The surface covered by the binder is a mostly greasy stretch of helices with a loop at one end. On the helices, Leu33, Ile37, Phe43, Phe50, Ile54, Met91, Ile98 and Met99 offer oily side chains, with Glu44, Glu88, Gln95 and Thr102 as polar points among them. The loop adds Pro106, Trp108 and Pro110. The target is the phage tail assembly chaperone G from Vagococcus salmoninarum, and the binder is a 69-residue miniprotein with two main helices. Structures and binding outcomes alike were computed from predicted models; nothing here was measured.

Target sequence: MSKIKEFKLELFDEKTEGVETITVHKFVSTGDLYETIEVAERFENPELTFKEQIDTAMGVITSVFGGQKTSDGKKVDAKLIKERLSSEDFMTVAQEIIMIKTGQDPNWTPPVAN

Starting binder sequence: RRRRRRRRRRERYRRYRERISYFIDKLEEELRDTGGSDAEKRARARALLAFLKFLLRYYEFKESLAEDD

Modelled complex:
């Protein structure tokens, strides 16, 4: 299944005080490549504020995980991610998604959050 | 105790920046080696480079916050 990629998101679950892992298996299409190129162009735009660039990274995460359901029935969206995704994991997740969508091997991934 | 925790976070972010810089150097080498014969591969590498360069600024910012807190 080299064309279907696996994406993982760890969200804090207040009820268990632990981490719930959401896994998405997704065909990475040419459309995903075009979207990733547009995202890259936004990151290089000197008129964007730092916050706007962080919001762009949120869009990368929701492009894969948006609409998924947590074990407590909540729909994953930007609000849920702000509430349940560790601030230390946020850019790592975005980075992994972009690497996979640009055709990089997960084994080539940059440093993981420790 | 609080100062020690900030130092550990700063060192973590510095390590991320060092690894990201290494990946950027490798991608730039690959772009030179690939030449113009594989436009899709070059476009993918350029997109990833743009994001990795943003990540350097992001972790530099996080490292700065660890110093100031």
């Amino acid at each position: 299944m080299s064309k279907i990629k696996e994406f993982k998101l760890e969200l804090f679950d207040e009820k268990t005080e632990g981490v719930e892992t959401i896994t998405v298996h997704k065909f990475v299409s040419t459309g995903d490549l075009y979207e990733t190129i547009e995202v890259a162009e936004r990151f290089e735009n000197p008129e964007l504020t730092f916050k706007e660039q962080i919001d762009t990274a949120m869009g990368v995460i929701t492009s894969v995980f948006g609409g998924q359901k947590t074990s407590d029935g909540k729909k994953v969206d930007a609000k849920l991610i702000k509430e349940r995704l560790s601030s230390e994991d946020f850019m790592t997740v975005a980075q992994e998604i972009i690497m996979i969508k640009t055709g990089q091997d997960p084994n080539w991934t940059p440093p993981v959050a420790n | 105790r609080r100062r020690r925790r900030r130092r550990r976070r700063r060192e973590r972010y510095r390590r991320y920046r060092e690894r990201i810089s290494y990946f950027i150097d490798k991608l730039e080498e690959e772009l030179r080696d690939t030449g113009g014969s594989d436009a899709e591969k070059r476009a993918r590498a350029r997109a990833l480079l743009a994001f990795l360069k943003f990540l350097l600024r992001y972790y530099e910012f996080k490292e700065s916050l660890a110093e100031d807190d």

The starting design was the first current lead, although its modelled position on the target was too uncertain for its contacts to be read.

The first variant combined Tyr16Lys/Tyr22Arg/Lys26Gly, all on the binder's first helix. Per the run, the three changes together appeared to boost predicted binding, and the variant became the current lead. The old contacts were unknown, but in the new model Lys16 hydrogen-bonded to target Thr92 and Arg22 lay against target Pro110, while Gly26 had no lasting contact. Polar Thr92 is a reasonable partner for lysine, though the gain cannot be assigned to any one change.

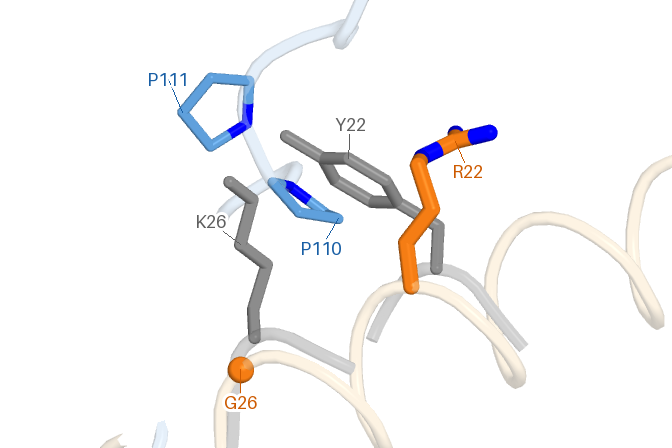
Close-up of Tyr22Arg and Lys26Gly near target Pro110 and Pro111, with old side chains in gray, new ones in orange and target residues in blue. Dashes in these pictures mark polar contacts in a single prediction; only those that persist from model to model count as bonds in the text.

The next variant carried Tyr58Met, on the second helix. Predicted binding to the target, given this change, dropped sharply, so the current lead stayed. Tyr58 had rested against target Phe50 and Met91; with methionine, the complex was no longer placed reliably. Methionine is greasy but has no aromatic ring, which may be what this pocket missed.

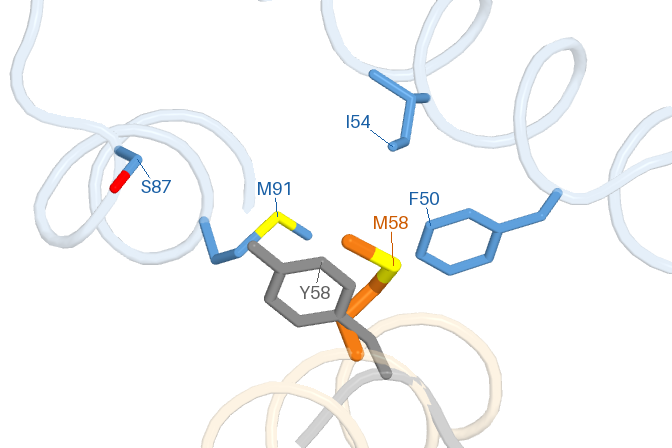
Close-up of Tyr58Met with target Phe50, Ile54, Ser87 and Met91.

Arg44His/Leu55Ala altered two second-helix positions. The variant, modelled in complex with the target, was seemingly a weaker binder, and the current lead was kept. Arg44 had lain along target Leu33 and Thr102 and hydrogen-bonded to the backbone of Lys101; Leu55 had touched target Met91 and Gln95. Neither replacement could be located with confidence. Histidine is shorter than arginine and often uncharged, a possible handicap, but the pair left the blame unsettled.

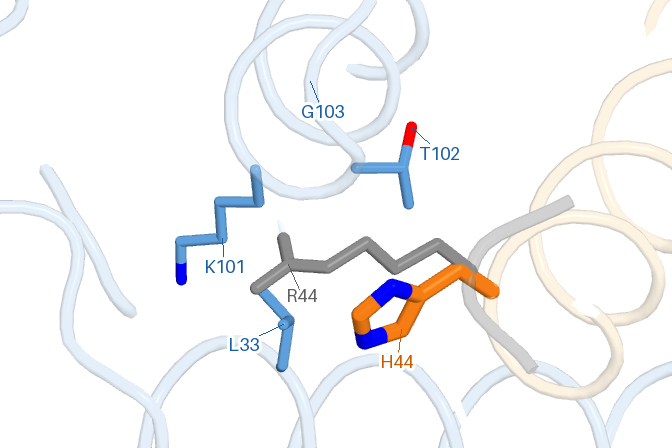
Close-up of Arg44His with target Leu33, Lys101, Thr102 and Gly103.

Lys16Met/Leu48Phe paired one change from each helix. Together they were expected to lower affinity for the target, and the current lead stood. Lys16 had been hydrogen-bonded to target Thr92, which methionine's side chain cannot replace. Leu48 had nestled against target Met99 and Gln104, where the larger phenylalanine may have fitted poorly. The variant's own contacts were too uncertain to separate the two effects.

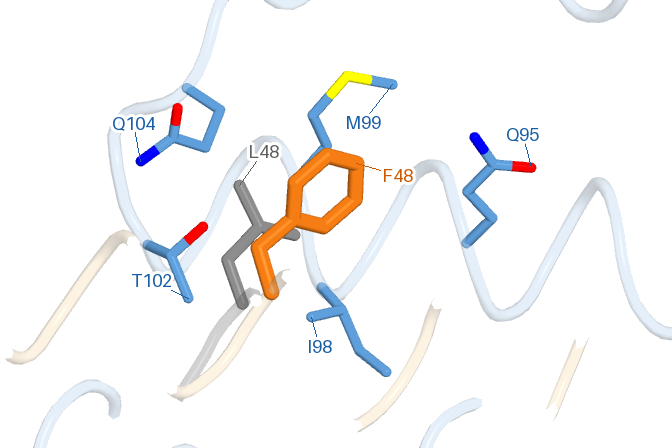
Close-up of Leu48Phe with target Gln95, Ile98, Met99, Thr102 and Gln104.

Tyr13Ser/Phe54Met also touched both helices. The verdict on the pair was strongly reduced predicted binding, leaving the current lead in place. Tyr13 had made only light contact with target Glu88, whereas Phe54 had sat among target Phe43, Phe50, Gln53 and Met91. Losing an aromatic ring from that cluster is a plausible cause, but the variant had no dependable pose and serine came along too.

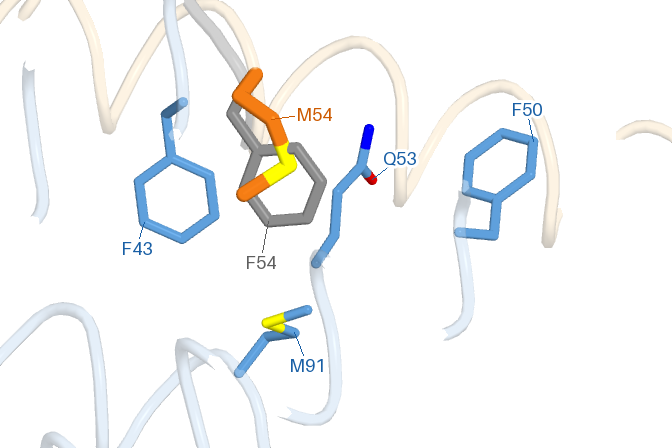
Close-up of Phe54Met with target Phe43, Phe50, Gln53 and Met91.

Lys16Tyr/Phe23Ile/Arg44Val/Phe54Leu changed four contact positions at once. With all four made, binding to the target would probably be badly compromised, so the variant was set aside. At risk were the Lys16 hydrogen bond to target Thr92, Phe23's contacts with target Met99, Trp108 and Pro110, Arg44's with Leu33, Thr102 and the Lys101 backbone, and Phe54's place in the aromatic cluster. The new model gave no trustworthy contacts. Removing two positive charges and two aromatic rings together may explain the size of the fall, but not each change's share.

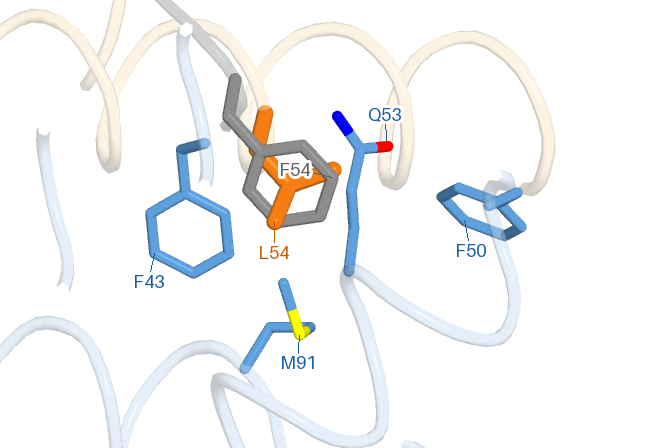
Close-up of Phe54Leu with target Phe43, Phe50, Gln53 and Met91.

Arg44Lys was tried alone. Per the run, this change appeared to be neutral for predicted binding, and the current lead was retained. Lysine still lay against target Leu33 and Thr102 but lost arginine's hydrogen bond to the Lys101 backbone. Both side chains are long and positively charged, and that shared character was probably enough here.

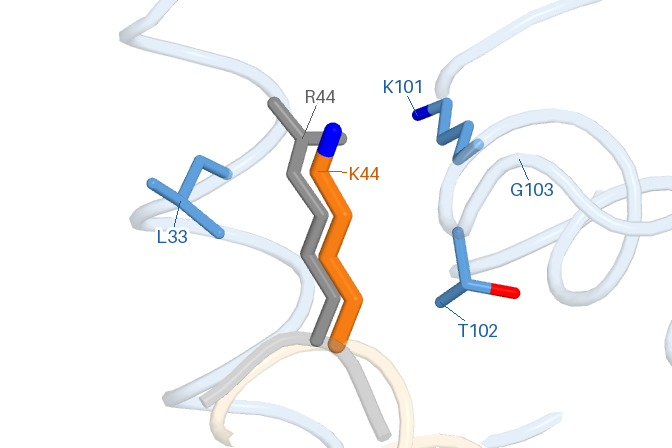
Close-up of Arg44Lys with target Leu33, Lys101, Thr102 and Gly103.

Arg12Tyr/Ala50Arg/Arg57Tyr/Tyr58Thr came as a set of four. Predicted binding, given these changes, dropped heavily, and the current lead remained. Arg12 had formed a salt bridge with target Glu88, small Ala50 had sat against target Ala40 and Glu44, Arg57 had brushed Phe43 and Gln53, and Tyr58 had covered Phe50 and Met91. None of the replacements could be placed reliably. The set gave up a charge pair and an aromatic ring and added bulk at position 50; any of these might have hurt.

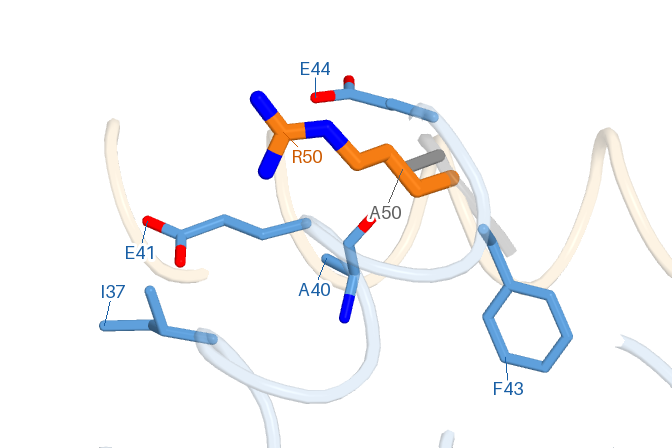
Close-up of Ala50Arg, with the variant laid onto the earlier design's pose, beside target Ile37, Ala40, Glu41, Phe43 and Glu44.

Ala43Tyr placed a large side chain on the second helix. The variant, modelled in complex with the target, was seemingly a weaker binder, so the current lead held. Ala43 had only grazed target Ile37, and the tyrosine's contacts could not be read with confidence. Its extra bulk may have been hard to fit so close to the target.

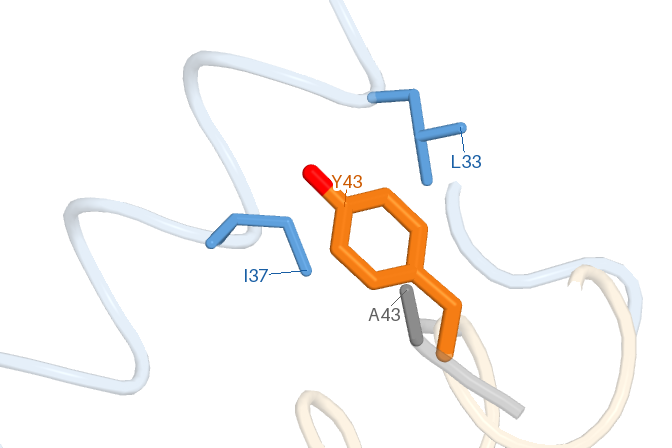
Close-up of Ala43Tyr with target Leu33 and Ile37.

Ile20Thr swapped a greasy first-helix residue for a smaller polar one. The change was expected to raise affinity for the target, and this variant became the current lead. Neither isoleucine nor threonine held a lasting contact, although nearby Arg19 now rested against target Pro110. That one new contact does not fully explain the gain.

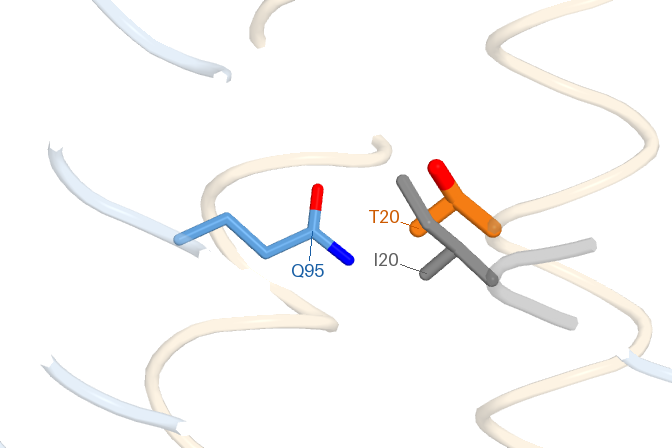
Close-up of Ile20Thr with target Gln95.

Tyr58Phe, tested on this new lead, kept the ring and removed the hydroxyl. The verdict was reduced predicted binding, and the current lead was unchanged. Tyr58 had touched target Phe50, Ile54 and Met91; Phe58 kept only Met91. The smaller contact area fits the result, though why the ring lost its other neighbors is unclear.

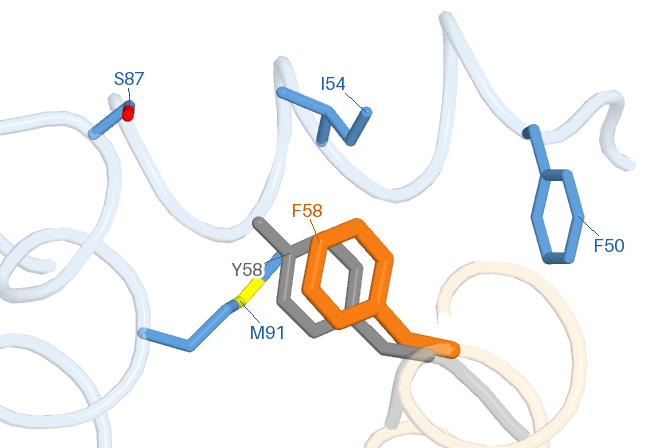
Close-up of Tyr58Phe with target Phe50, Ile54, Ser87 and Met91.

Phe23Leu exchanged an aromatic side chain for a smaller greasy one. With this change made, binding to the target would probably be improved, and the variant became the current lead. Phe23 had contacted target Met99 and Trp108; Leu23 met Trp108 and Pro110. Leucine still suited this oily patch, but Arg19 and Arg22 lost contacts with Pro110, and Arg22 its hydrogen bond to the Pro111 backbone, so the contacts do not account for the gain.

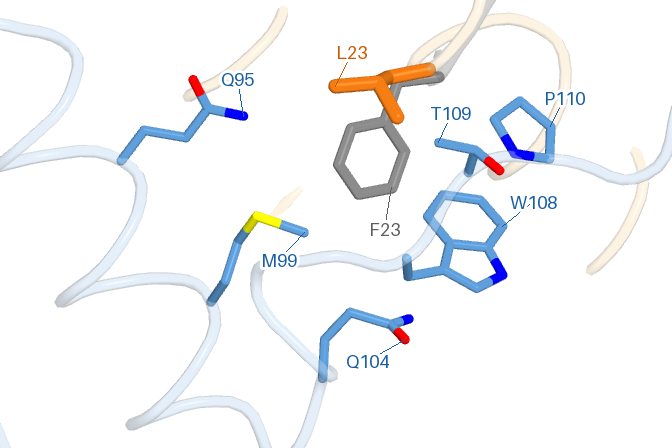
Close-up of Phe23Leu with target Gln95, Met99, Gln104, Trp108, Thr109 and Pro110.

Arg22Tyr/Leu23Ser/Gly26Glu/Lys62Leu altered three first-helix positions and one on the second. Per the run, the set appeared to compromise predicted binding severely, and the current lead stayed. Leu23 had rested on target Trp108 and Pro110, with Arg22 and Gly26 close by; all three positions lost lasting contact. Position 62 had none before or after. Small, polar serine seems a poor match for tryptophan and proline, though the changes were not separated.

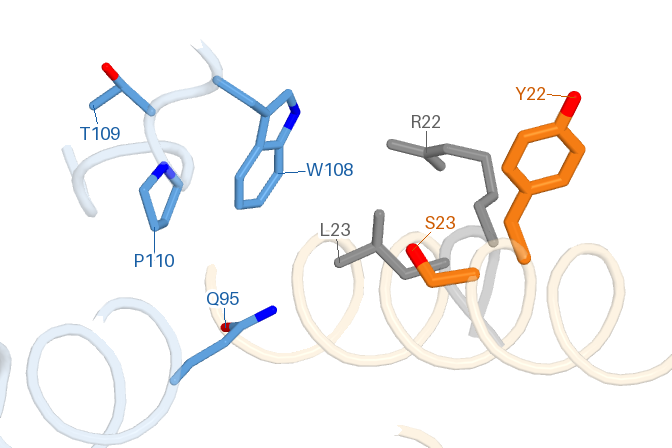
Close-up of Leu23Ser and Arg22Tyr with target Gln95, Trp108, Thr109 and Pro110.

Leu55Ala now appeared alone. Predicted binding, given this change, stayed about level, and the current lead was kept. Alanine held on to target Met91 but gave up Gln95. Elsewhere, Tyr13 met Glu88, Leu23 reached Met99, and Arg19 hydrogen-bonded to the Trp108 backbone, which may have offset the loss.

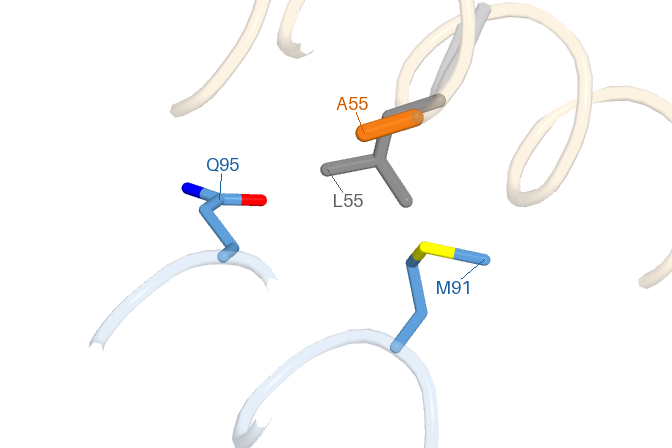
Close-up of Leu55Ala with target Met91 and Gln95.

Glu30Gln/Leu55Ala/Tyr59Phe/Leu65Glu combined that alanine with three other changes. The variant, modelled in complex with the target, was seemingly a stronger binder and became the current lead. Gln30 lay more firmly against target Trp108 than Glu30 had, perhaps helped by losing its charge. Ala55 and Phe59 both kept Met91, and position 65 stayed clear of the target. Thr20 gained a hydrogen bond to Gln95, while Phe54 lost Ile54 and Arg57 its hydrogen bond to Gln53. Since Leu55Ala alone had been neutral, the gain probably needed at least one of its companions.

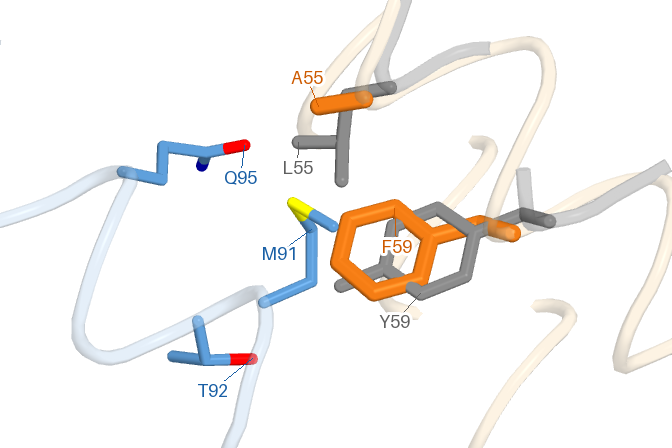
Close-up of Tyr59Phe and Leu55Ala with target Met91, Thr92 and Gln95.

Leu27Val/Phe51Gly trimmed one side chain on each helix. The pair was expected to raise affinity for the target, and this variant became the current lead. Val27 still rested on target Trp108. Phe51 had touched Phe43, Met91, Ala94, Gln95 and Ile98, and glycine kept only faint contact with Phe43 and Ile98. That loss alone would not suggest a gain. However, Phe54 regained Ile54, Arg57 its hydrogen bond to Gln53, and Tyr58 added Phe90, so the smaller residues may have let these neighbors settle better.

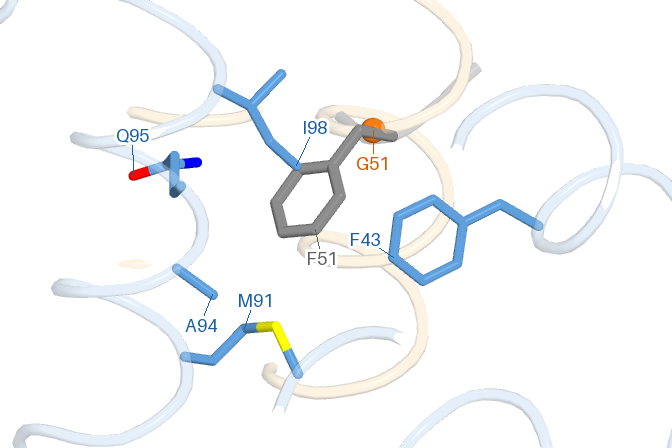
Close-up of Phe51Gly with target Phe43, Met91, Ala94, Gln95 and Ile98.

Tyr58Phe was tried again on this lead. The verdict this time was roughly unchanged predicted binding, and the current lead was retained. Phe58 kept target Phe50, Ile54 and Met91, losing only Phe90. With most of the ring's contacts intact, the hydroxyl seemed to matter little in this setting.

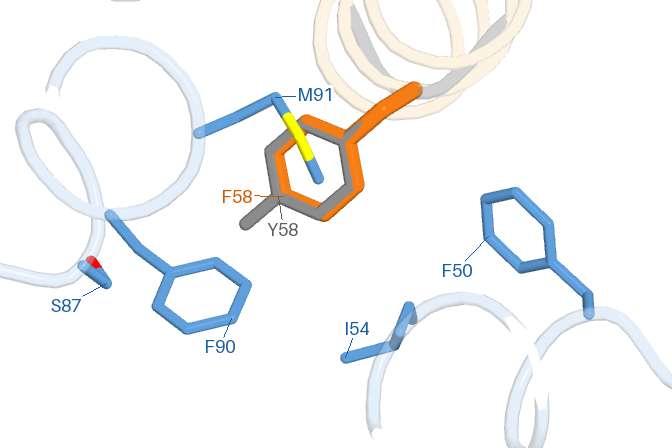
Close-up of Tyr58Phe with target Phe50, Ile54, Ser87, Phe90 and Met91.

The overall best design was therefore the Leu27Val/Phe51Gly variant, with all the changes carried forward before it. It was predicted to bind far better than the starting design, and its modelled interface was well defined.

Best binder sequence: RRRRRRRRRRERYRRKRERTSRLIDGVEEQLRDTGGSDAEKRARARALLAGLKFALRYFEFKESEAEDD

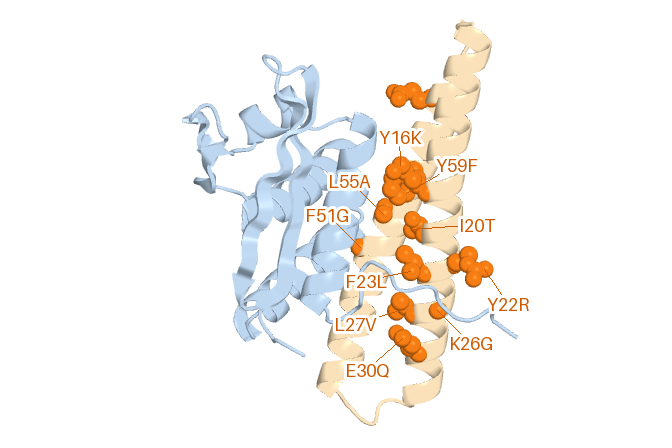
The whole final complex, with the target in pale blue, the binder in pale orange and the side chains that differ from the start as orange spheres.

Taken together, the predictions favored a binder that set aromatic rings into the target's greasy helical patch. Binder position 58 faced Phe50, Ile54 and Met91: tyrosine was the safest choice, phenylalanine was worse in one background and equal in another, and methionine was far worse. Phe54 filled the neighboring site by Phe43 and Phe50; methionine and leucine there appeared only in failing combinations, so the case for phenylalanine is suggestive. Position 44 favored a long, positive side chain beside Leu33 and Thr102, with arginine and lysine about equal. Small residues looked best at 43 and probably at 50, while 55 tolerated leucine or alanine. By the loop, position 23 wanted a greasy side chain against Trp108 and Pro110, with leucine preferred to phenylalanine and serine doubtful. Val27 and Gln30 also covered Trp108, though their benefits were never isolated. Arg12 and Lys16 supplied positive charge and hydrogen bonding near Glu88 and Thr92, and changes there fared poorly only in company. The predictions therefore advise against losing the ring at 58, adding bulk at 43, or stripping several of these anchors at once.